# Antibody substitutions at a surface of a Leptotrichia C40 family peptidase

This site on a C40 family peptidase from Leptotrichia poses a mixed chemical problem. Its loops, strands and helices present aromatic rings that are costly to leave wet, alongside serines, arginines and lysines that are costly to dry without a polar partner.

Target sequence: MTSSGAASTAVRDQIISFAQTKLGSPYVWGATGPNTFDCSGFVGYVFKKAANVSLPRVSSSQATFKPRISSMNMTKGDLVFFETTGKGRISHVGIYMGNRQFIHASSGSRRVTVSSLDSNFYNKTFRWAINPFSS

Starting antibody Fv: VH: EVKLEESGGGLVQPGGSLKLSCAASGFTFNKAPMSWVRQTPDKRLELVAATNLKDDDTYYPDSVKGRFTISRDRAKNTLYLQMSSLKSEDTAMYYCTRDPVVGLTVEEYWGQGTLVTVSA VL: DIVMTQSQKFMSTSVGDRVTVTCKASQNIEDSVAWYQQKPGQSPKGLIYSATIRESGVPDRFIGSGSGTDFTLTISNVQSGDLAEYFCQQTIEPLHTFGAGTKLELK

A model of the two together, with the target as the first chain:
């Protein structure tokens, strides 16, 4: 198991490092990079550029393309999903950075930023995580 | 200079239809999310339609979903709001808006508005 | 829907004073608040986004603050041109809902 985990760890570190180069990039609804992003466009761009992994375009599809994992089993590079509209459907996505933090393109803050899963809003709206490298 | 000029408002009977236009200039229209926001006579503001920069995703509140359609003519730099099954509560000033883009010095901009009055 | 409440419909002030307009969200929305100014006969104009960041060209005397559910727009050294209606807006979800507005008037 360690050989699979070691390769995954290196790729996950590359994803986080590349994602952080985009901090402060503007949020633009419908944008997929390289300089402006929406939430799912940011995640898709980072995974394609840093790991050559193609993800579904919209957050609701990103939230279901692999088996769910609980927040207790997340590792950096996993995807974290939120329902932010009150309408029962996944509407937001970020990349888990460890330590209960995630990087995301935030429409509310109008930029790529880091937020905490322990903030009241994101704690309340969190739904599940996905290991994007699972079989 | 950014310009957004709305037109097509007027008096219409309940159940009627109206198509609003918004002529855009002074920015890269095809790379900007666009919206329609209305202001009712009591001054309340309400987003009624939005489209992303590619026009492959749109948003409508429940109050107008199924009755209003946002669209864009990219060759003419014109945003549209097609309104049907109009009701008296749709009476408002309708503004075309461009969302700001932080870090690229693109400010939020609102047109001057076009008045829609729905009455018998 | 997230409800944005501006509890005071009218506020009176004098030129040179400091005035604070309040806005309360029905749930925690972090810093996802924008503020707008609407002068008589004009369309709304963006002032503040992300609770605290001024739009380009907005004077330093307009100060946004708050996080979570309680937000304020403070106008220091009020000018006669600041006599307008002020609206808050949540921006955290696609249905960007507005407060009902607070009209700033001279005493």
């Amino acid at each position: 198991m360690t050989s699979s985990g070691a390769a995954s760890t290196a790729v996950r570190d590359q994803i986080i490092s590349f994602a952080q180069t985009k901090l402060g990039s503007p949020y633009v609804w419908g944008a997929t990079g390289p300089n402006t992003f929406d939430c799912s466009g940011f995640v898709g761009y980072v995974f394609k550029k840093a790991a050559n992994v193609s993800l579904p375009r919209v957050s609701s599809s990103q939230a279901t393309f692999k088996p769910r994992i609980s927040s207790m089993n997340m590792t950096k590079g996993d995807l974290v999903f939120f329902e932010t509209t009150g309408k029962g459907r996944i509407s937001h996505v970020g990349i888990y950075m460890g330590n209960r933090q995630f990087i995301h393109a935030s429409s509310g803050s109008r930029r790529v930023t880091v937020s905490s899963l322990d903030s009241n809003f994101y704690n309340k709206t969190f739904r599940w995580a996905i290991n994007p490298f699972s079989s | 200079e950014v310009k957004l000029e709305e037109s097509g408002g007027g008096l219409v009977q309940p159940g009627g239809s109206l198509k609003l236009s918004c002529a855009a200039s002074g920015f890269t229209f095809n790379k900007a999310p666009m919206s329609w926001v209305r202001q009712t006579p009591d001054k309340r503001l309400e987003l009624v339609a939005a489209t992303n920069l590619k026009d492959d995703d749109t948003y409508y509140p429940d109050s107008v979903k199924g009755r209003f359609t946002i669209s864009r003519d990219r060759a003419k730099n014109t945003l549209y709001l097609q309104m049907s099954s109009l009701k008296s509560e749709d009476t408002a000033m309708y503004y075309c808006t461009r969302d700001p883009v932080v870090g690229l010095t693109v400010e939020e901009y609102w047109g001057q508005g076009t008045l829609v009055t729905v009455s018998a | 829907d997230i409800v944005m409440t501006q509890s005071q419909k009218f506020m009176s002030t004098s030129v040179g004073d400091r005035v604070t307009v309040t806005c309360k969200a029905s749930q925690n929305i972090e810093d996802s608040v924008a503020w707008y100014q609407q002068k008589p006969g004009q369309s709304p104009k963006g002032l503040i986004y992300s609770a605290t960041i001024r739009e380009s060209g907005v004077p330093d005397r307009f100060i946004g603050s708050g996080s979570g559910t309680d937000f304020t727009l403070t106008i220091s050294n009020v000018q006669s041109g600041d006599l307008a209606e002020y609206f808050c807006q949540q921006t955290i979800e696609p249905l960007h809902t507005f407060g009902a507005g607070t009209k700033l008037e001279l005493k």

All structures and outcomes are computed, and none has been tested by experiment. Numbering is sequential along each chain rather than by an antibody scheme. Binder residues are marked heavy or light, and unmarked residues belong to the target. Each mutant is compared with the template, the best design up to that point.

## Light S50R

Light S50, in CDR-L2, hydrogen-bonds to the backbone of S109. With arginine here, the binder should bind less tightly than the template. No reliable complex emerges; a long cation probably suits neither the serine's niche nor the neighboring R110 and R111.

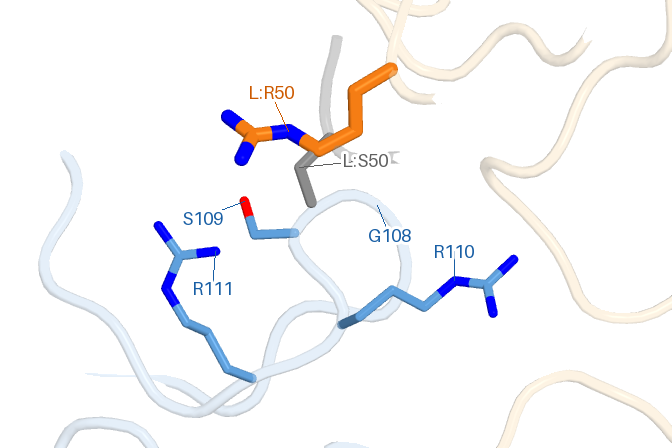
Light S50R near G108, S109, R110 and R111, with the old side chain gray, the new one orange and target residues blue. Dashes in these pictures mark polar contacts in a single prediction; only those that persist from model to model count as bonds in the text.

## Light S32M

Light S32, in CDR-L1, rests against G108. When methionine replaces it, predicted affinity falls. The mutant has no well-defined placement, suggesting too little room for a long side chain against this loop.

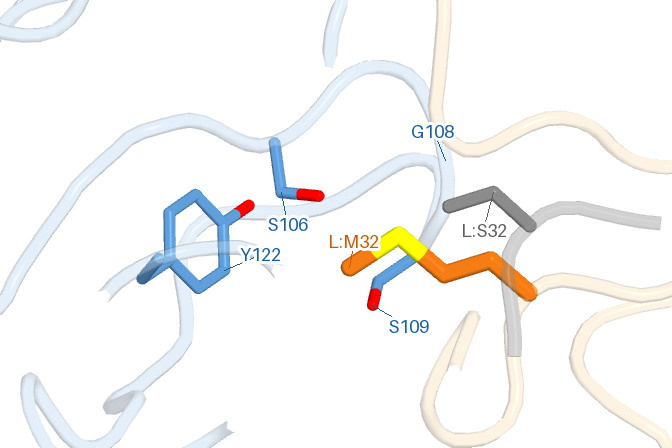
Light S32M with S106, G108, S109 and Y122.

## Light Y49L

The framework residue light Y49 lies against R110. The predicted effect of leucine is favorable, and the mutant becomes the template. Light L49 only grazes R110, and the salt bridge from light E55 to that arginine disappears, so the contacts do not explain the gain.

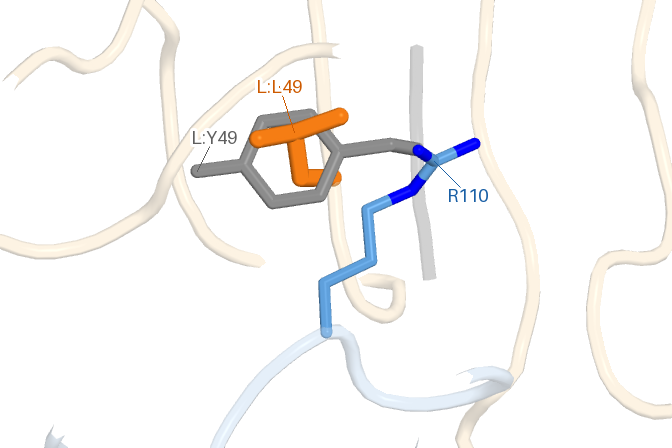
Light Y49L beside R110.

## Heavy N52D/heavy P100E/light L49Y

Heavy N52, in CDR-H2, contacts W29 and G30; heavy P100, in CDR-H3, contacts R110; and light L49, which reverts here, skims R110. Together the substitutions are expected to improve binding, and this mutant is the new template.

The pose shifts. Heavy D52 retains only W29, heavy E100 has no persistent partner, and light Y49 again meets R110. Heavy F29 gains V28, heavy K54 gains W29 and heavy D57 gains K87, while heavy P33 leaves V28 and heavy L53 loses both G30 and its backbone hydrogen bond to W29. Added negative charge may suit this basic surface, but no single substitution can be credited.

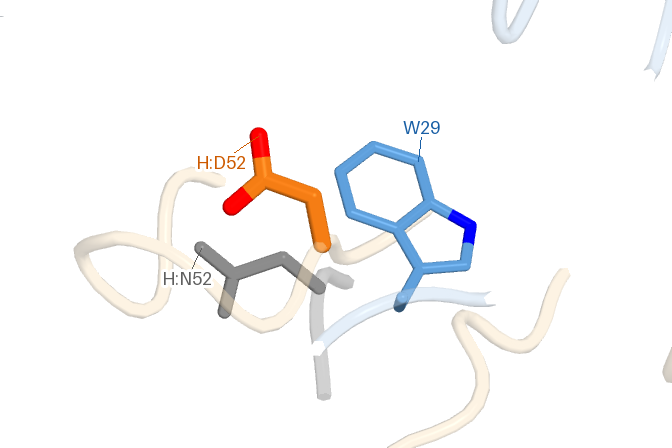
Heavy N52D beside W29, with the old binder superposed on the new pose.

## Light S32T

In the current template, light S32 hydrogen-bonds to S109. The threonine mutant is likely on par in affinity and is not carried forward. Light T32 sits against G108, apparently small enough to fit where methionine does not.

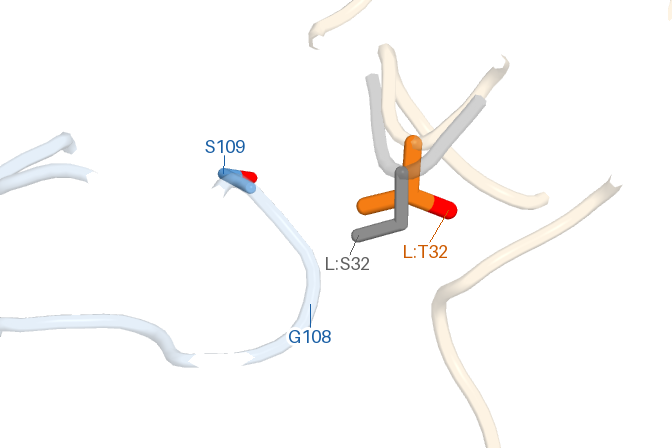
Light S32T with G108 and S109.

## Heavy K54S/heavy Y59R/light T91V

In CDR-H2, heavy K54 contacts W29 and heavy Y59 contacts T85 and K87. Light T91, in CDR-L3, lies against G108 and hydrogen-bonds to its backbone. The combination is predicted to destabilize binding strongly, and no credible pose results. Valine lacks the bonding hydroxyl and arginine brings a cation toward K87, but these possible causes cannot be separated.

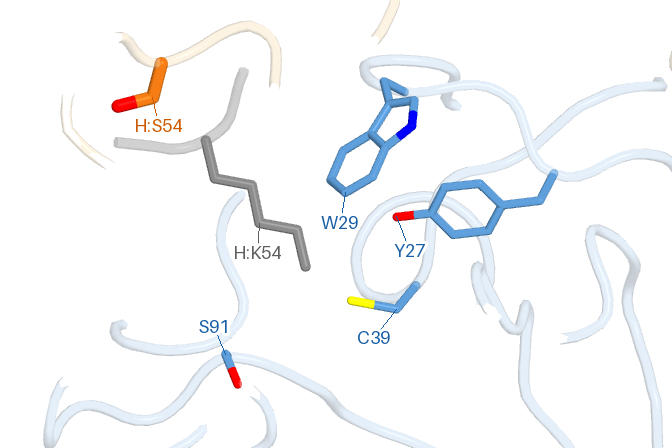
Heavy K54S with Y27, W29, C39 and S91, the mutant superposed on the template's pose.

## Heavy V106E

Heavy V106, in CDR-H3, packs against P26 and R110. The glutamate mutant should bind far more weakly than the template. Its placement is uncertain. Despite the nearby arginine, this position probably needs a nonpolar group to cover the proline ring.

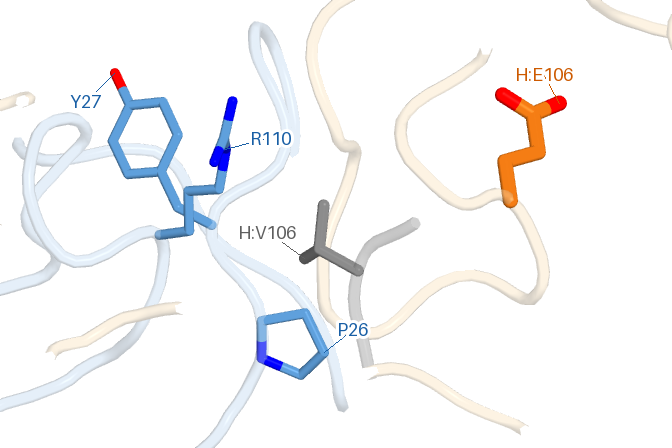
Heavy V106E with P26, Y27 and R110, the mutant superposed on the template's pose.

## Light E93M

Light E93, in CDR-L3, leans on F121. With methionine, predicted affinity holds steady, and the template stays. Light M93 meets the same ring, suggesting that the aliphatic stretch common to both side chains suffices.

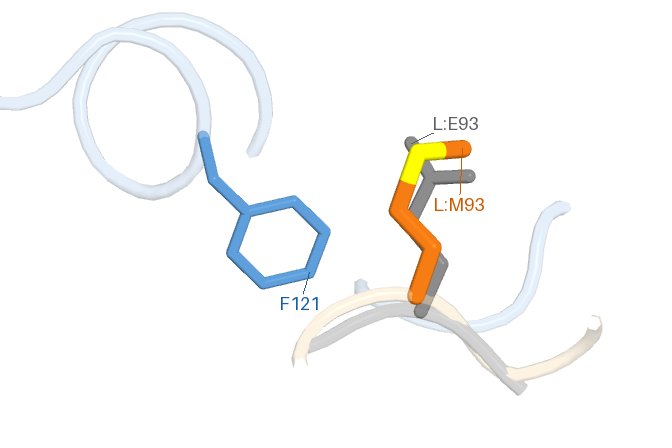
Light E93M beside F121.

## Heavy F29S/D52N/L53I

Heavy F29, in CDR-H1, contacts V28; heavy D52 contacts W29, which heavy L53 only brushes. The computed effect on binding is unfavorable.

Heavy S29 has no lasting contact, and the pose moves back toward the starting arrangement. Heavy N52 meets W29 and G30, while heavy I53 meets V28 and G30 and forms a backbone hydrogen bond with W29. Heavy D57 trades K87 and a salt bridge to R89 for W29. Closer engagement of the tryptophan loop may not repay these losses, though no substitution is isolated.

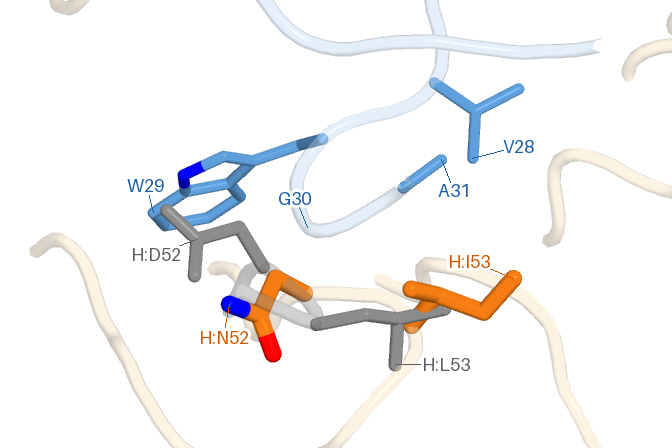
Heavy L53I and D52N with V28, W29, G30 and A31, the old binder superposed on the new pose.

## Heavy K31L

Heavy K31, in CDR-H1, makes only glancing contact with W29. Leucine is expected to leave binding essentially unchanged and is not retained. It does pack against W29, but this extra nonpolar contact seems to add little.

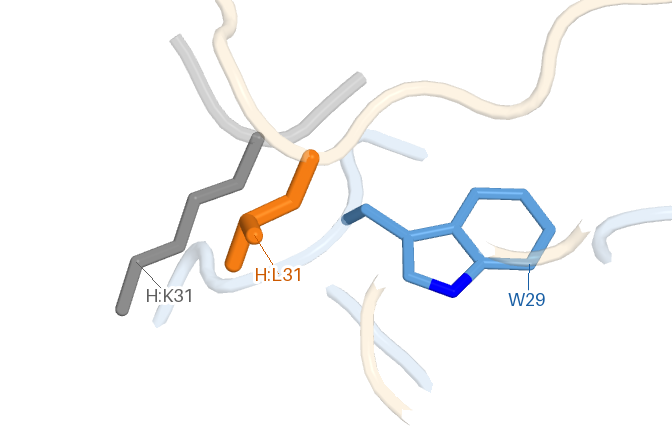
Heavy K31L beside W29.

## Heavy P33I/D52P/K54T

Heavy P33, in CDR-H1, and heavy D52 and K54 all touch W29. The triple mutant is likely a poorer binder than the template. Heavy I33 and T54 keep that contact, whereas heavy P52 nearly loses it. Light P94 gains T85, but heavy F29 leaves V28 and heavy D57 leaves K87. Removing one proline and adding another may reshape both loops; individual effects are unresolved.

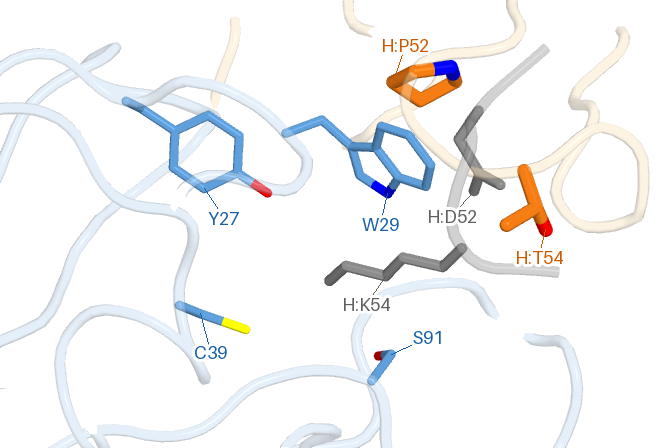
Heavy K54T and D52P with Y27, W29, C39 and S91.

## Heavy E107K

Heavy E107, in CDR-H3, has no consistent contact with the target. Lysine is predicted to stabilize binding, and the mutant becomes the template. Heavy K107 has no regular partner either, so the contacts offer no explanation. An indirect effect on loop conformation is possible.

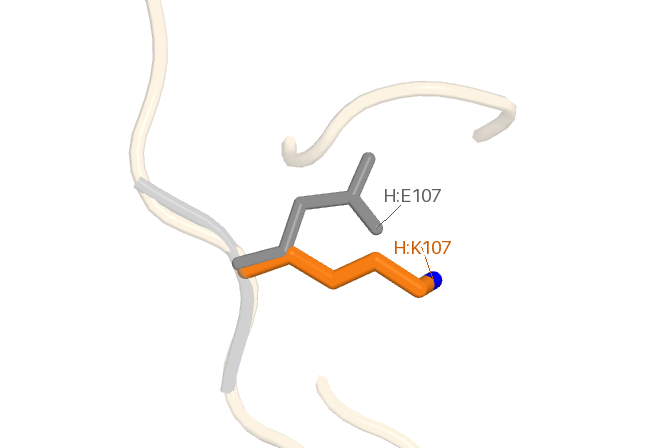
Heavy E107K, with no target residue near enough to be drawn.

## Light S32R

Light S32 still hydrogen-bonds to S109. With arginine, the binder should bind much less tightly than the template. No dependable pose is found. As with methionine, length is the likely problem, perhaps compounded by repulsion from R111.

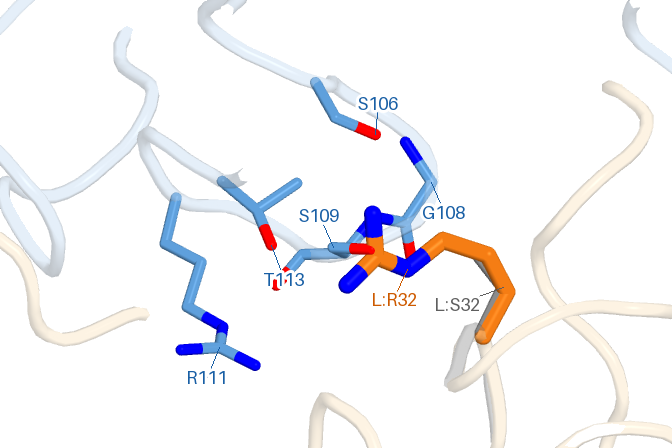
Light S32R with S106, G108, S109, R111 and T113, the mutant superposed on the template's pose.

## Light D31R

Light D31, in CDR-L1, hydrogen-bonds to S109 and forms a salt bridge with R111. On substitution with arginine, predicted affinity falls sharply. The complex is poorly defined, plausibly because attraction to R111 turns into repulsion.

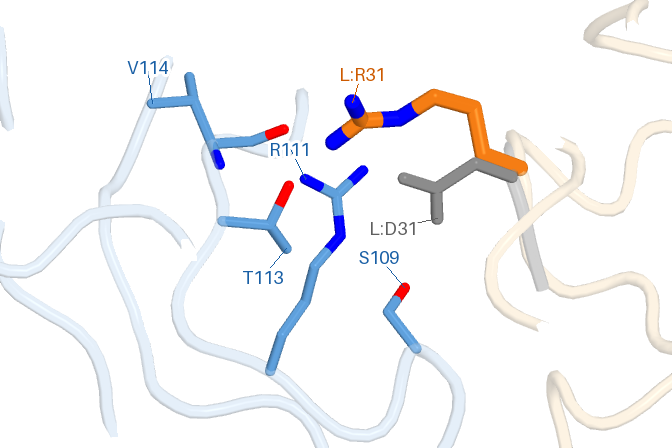
Light D31R with S109, R111, T113 and V114, the mutant superposed on the template's pose.

## Heavy D57N

Heavy D57, in CDR-H2, lies against K87 and pairs with R89. The computed effect of asparagine on binding is strongly unfavorable.

The pose shifts, placing heavy N57 against W29. Heavy P33 and L53 gain V28 and heavy D52 gains G30, but heavy F29 loses V28, heavy T58 its backbone hydrogen bond to K87, and heavy Y59 its contact with T85. Because asparagine nearly matches aspartate in shape, the charge probably anchors this loop.

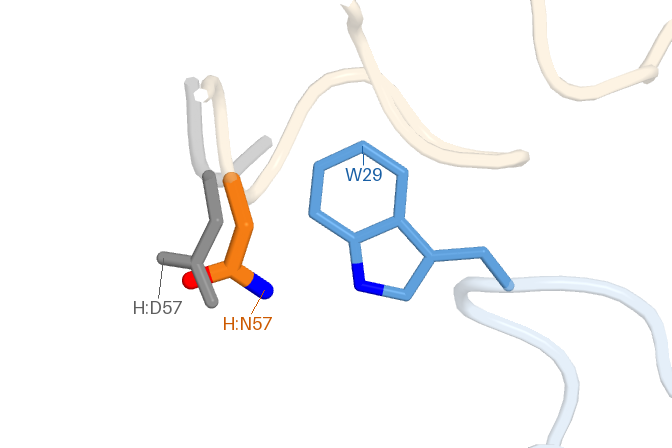
Heavy D57N beside W29, with the old binder superposed on the new pose.

## Light S50N

Light S50 now contacts S109 and R111, hydrogen-bonding to the latter. Asparagine is expected to cause a large loss of binding, and the mutant has no trustworthy placement. Since both a neutral amide and arginine fare poorly, size or hydrogen-bond geometry probably matters beyond charge alone.

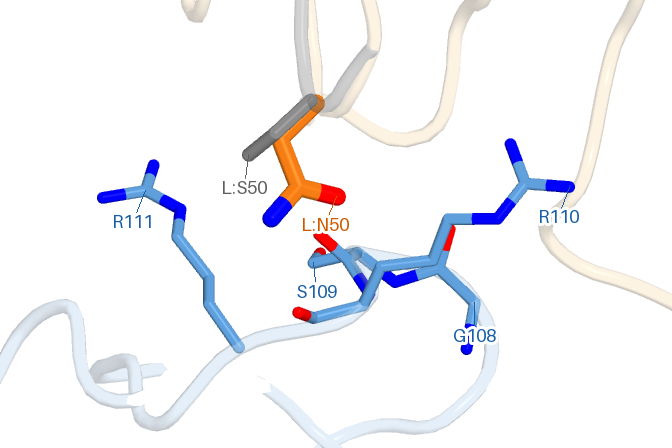
Light S50N with G108, S109, R110 and R111, the mutant superposed on the template's pose.

## The final design and what the target favors

The best design carries heavy N52D/P100E/E107K, with the light chain back at its starting sequence. It is predicted to bind far better than the start, through a confidently modelled interface.

Final sequence: VH: EVKLEESGGGLVQPGGSLKLSCAASGFTFNKAPMSWVRQTPDKRLELVAATDLKDDDTYYPDSVKGRFTISRDRAKNTLYLQMSSLKSEDTAMYYCTRDEVVGLTVKEYWGQGTLVTVSA VL: DIVMTQSQKFMSTSVGDRVTVTCKASQNIEDSVAWYQQKPGQSPKGLIYSATIRESGVPDRFIGSGSGTDFTLTISNVQSGDLAEYFCQQTIEPLHTFGAGTKLELK

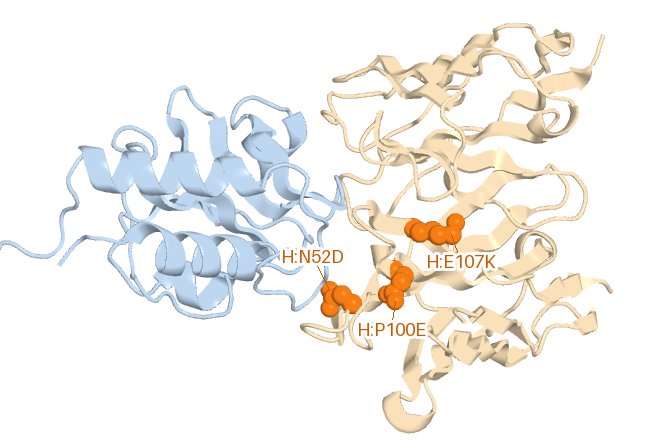
The final complex, with the target pale blue, the binder pale orange and side chains that differ from the start as orange spheres.

The predictions favor carboxylates facing the target's basic residues, above all heavy D57 at R89 and light D31 at R111. Heavy D55 also pairs with R89, and heavy D99 and E108 with R110, although these are not varied. Light E93 reaches K124 in the final model, but its position tolerates methionine in an earlier template.

Along G108 to R111, small hydroxyl side chains are preferred: serine at light 50 and serine or threonine at light 32. Light T91 bonds to the same stretch but is never changed alone.

Nonpolar contacts complete the modelled interface: heavy V101 and V106 on P26, heavy F29 on V28, heavy P33 on W29, heavy Y59 on T85 and K87, and light I92 on F121. Of these, only heavy V106 is tested singly.

The predictions argue against long side chains at light 32, enlarging light 50, charging heavy 106, and removing the negative charge at heavy 57 or reversing it at light 31. They give little reason to pursue more contact with W29, especially at the cost of the hold on K87 and R89.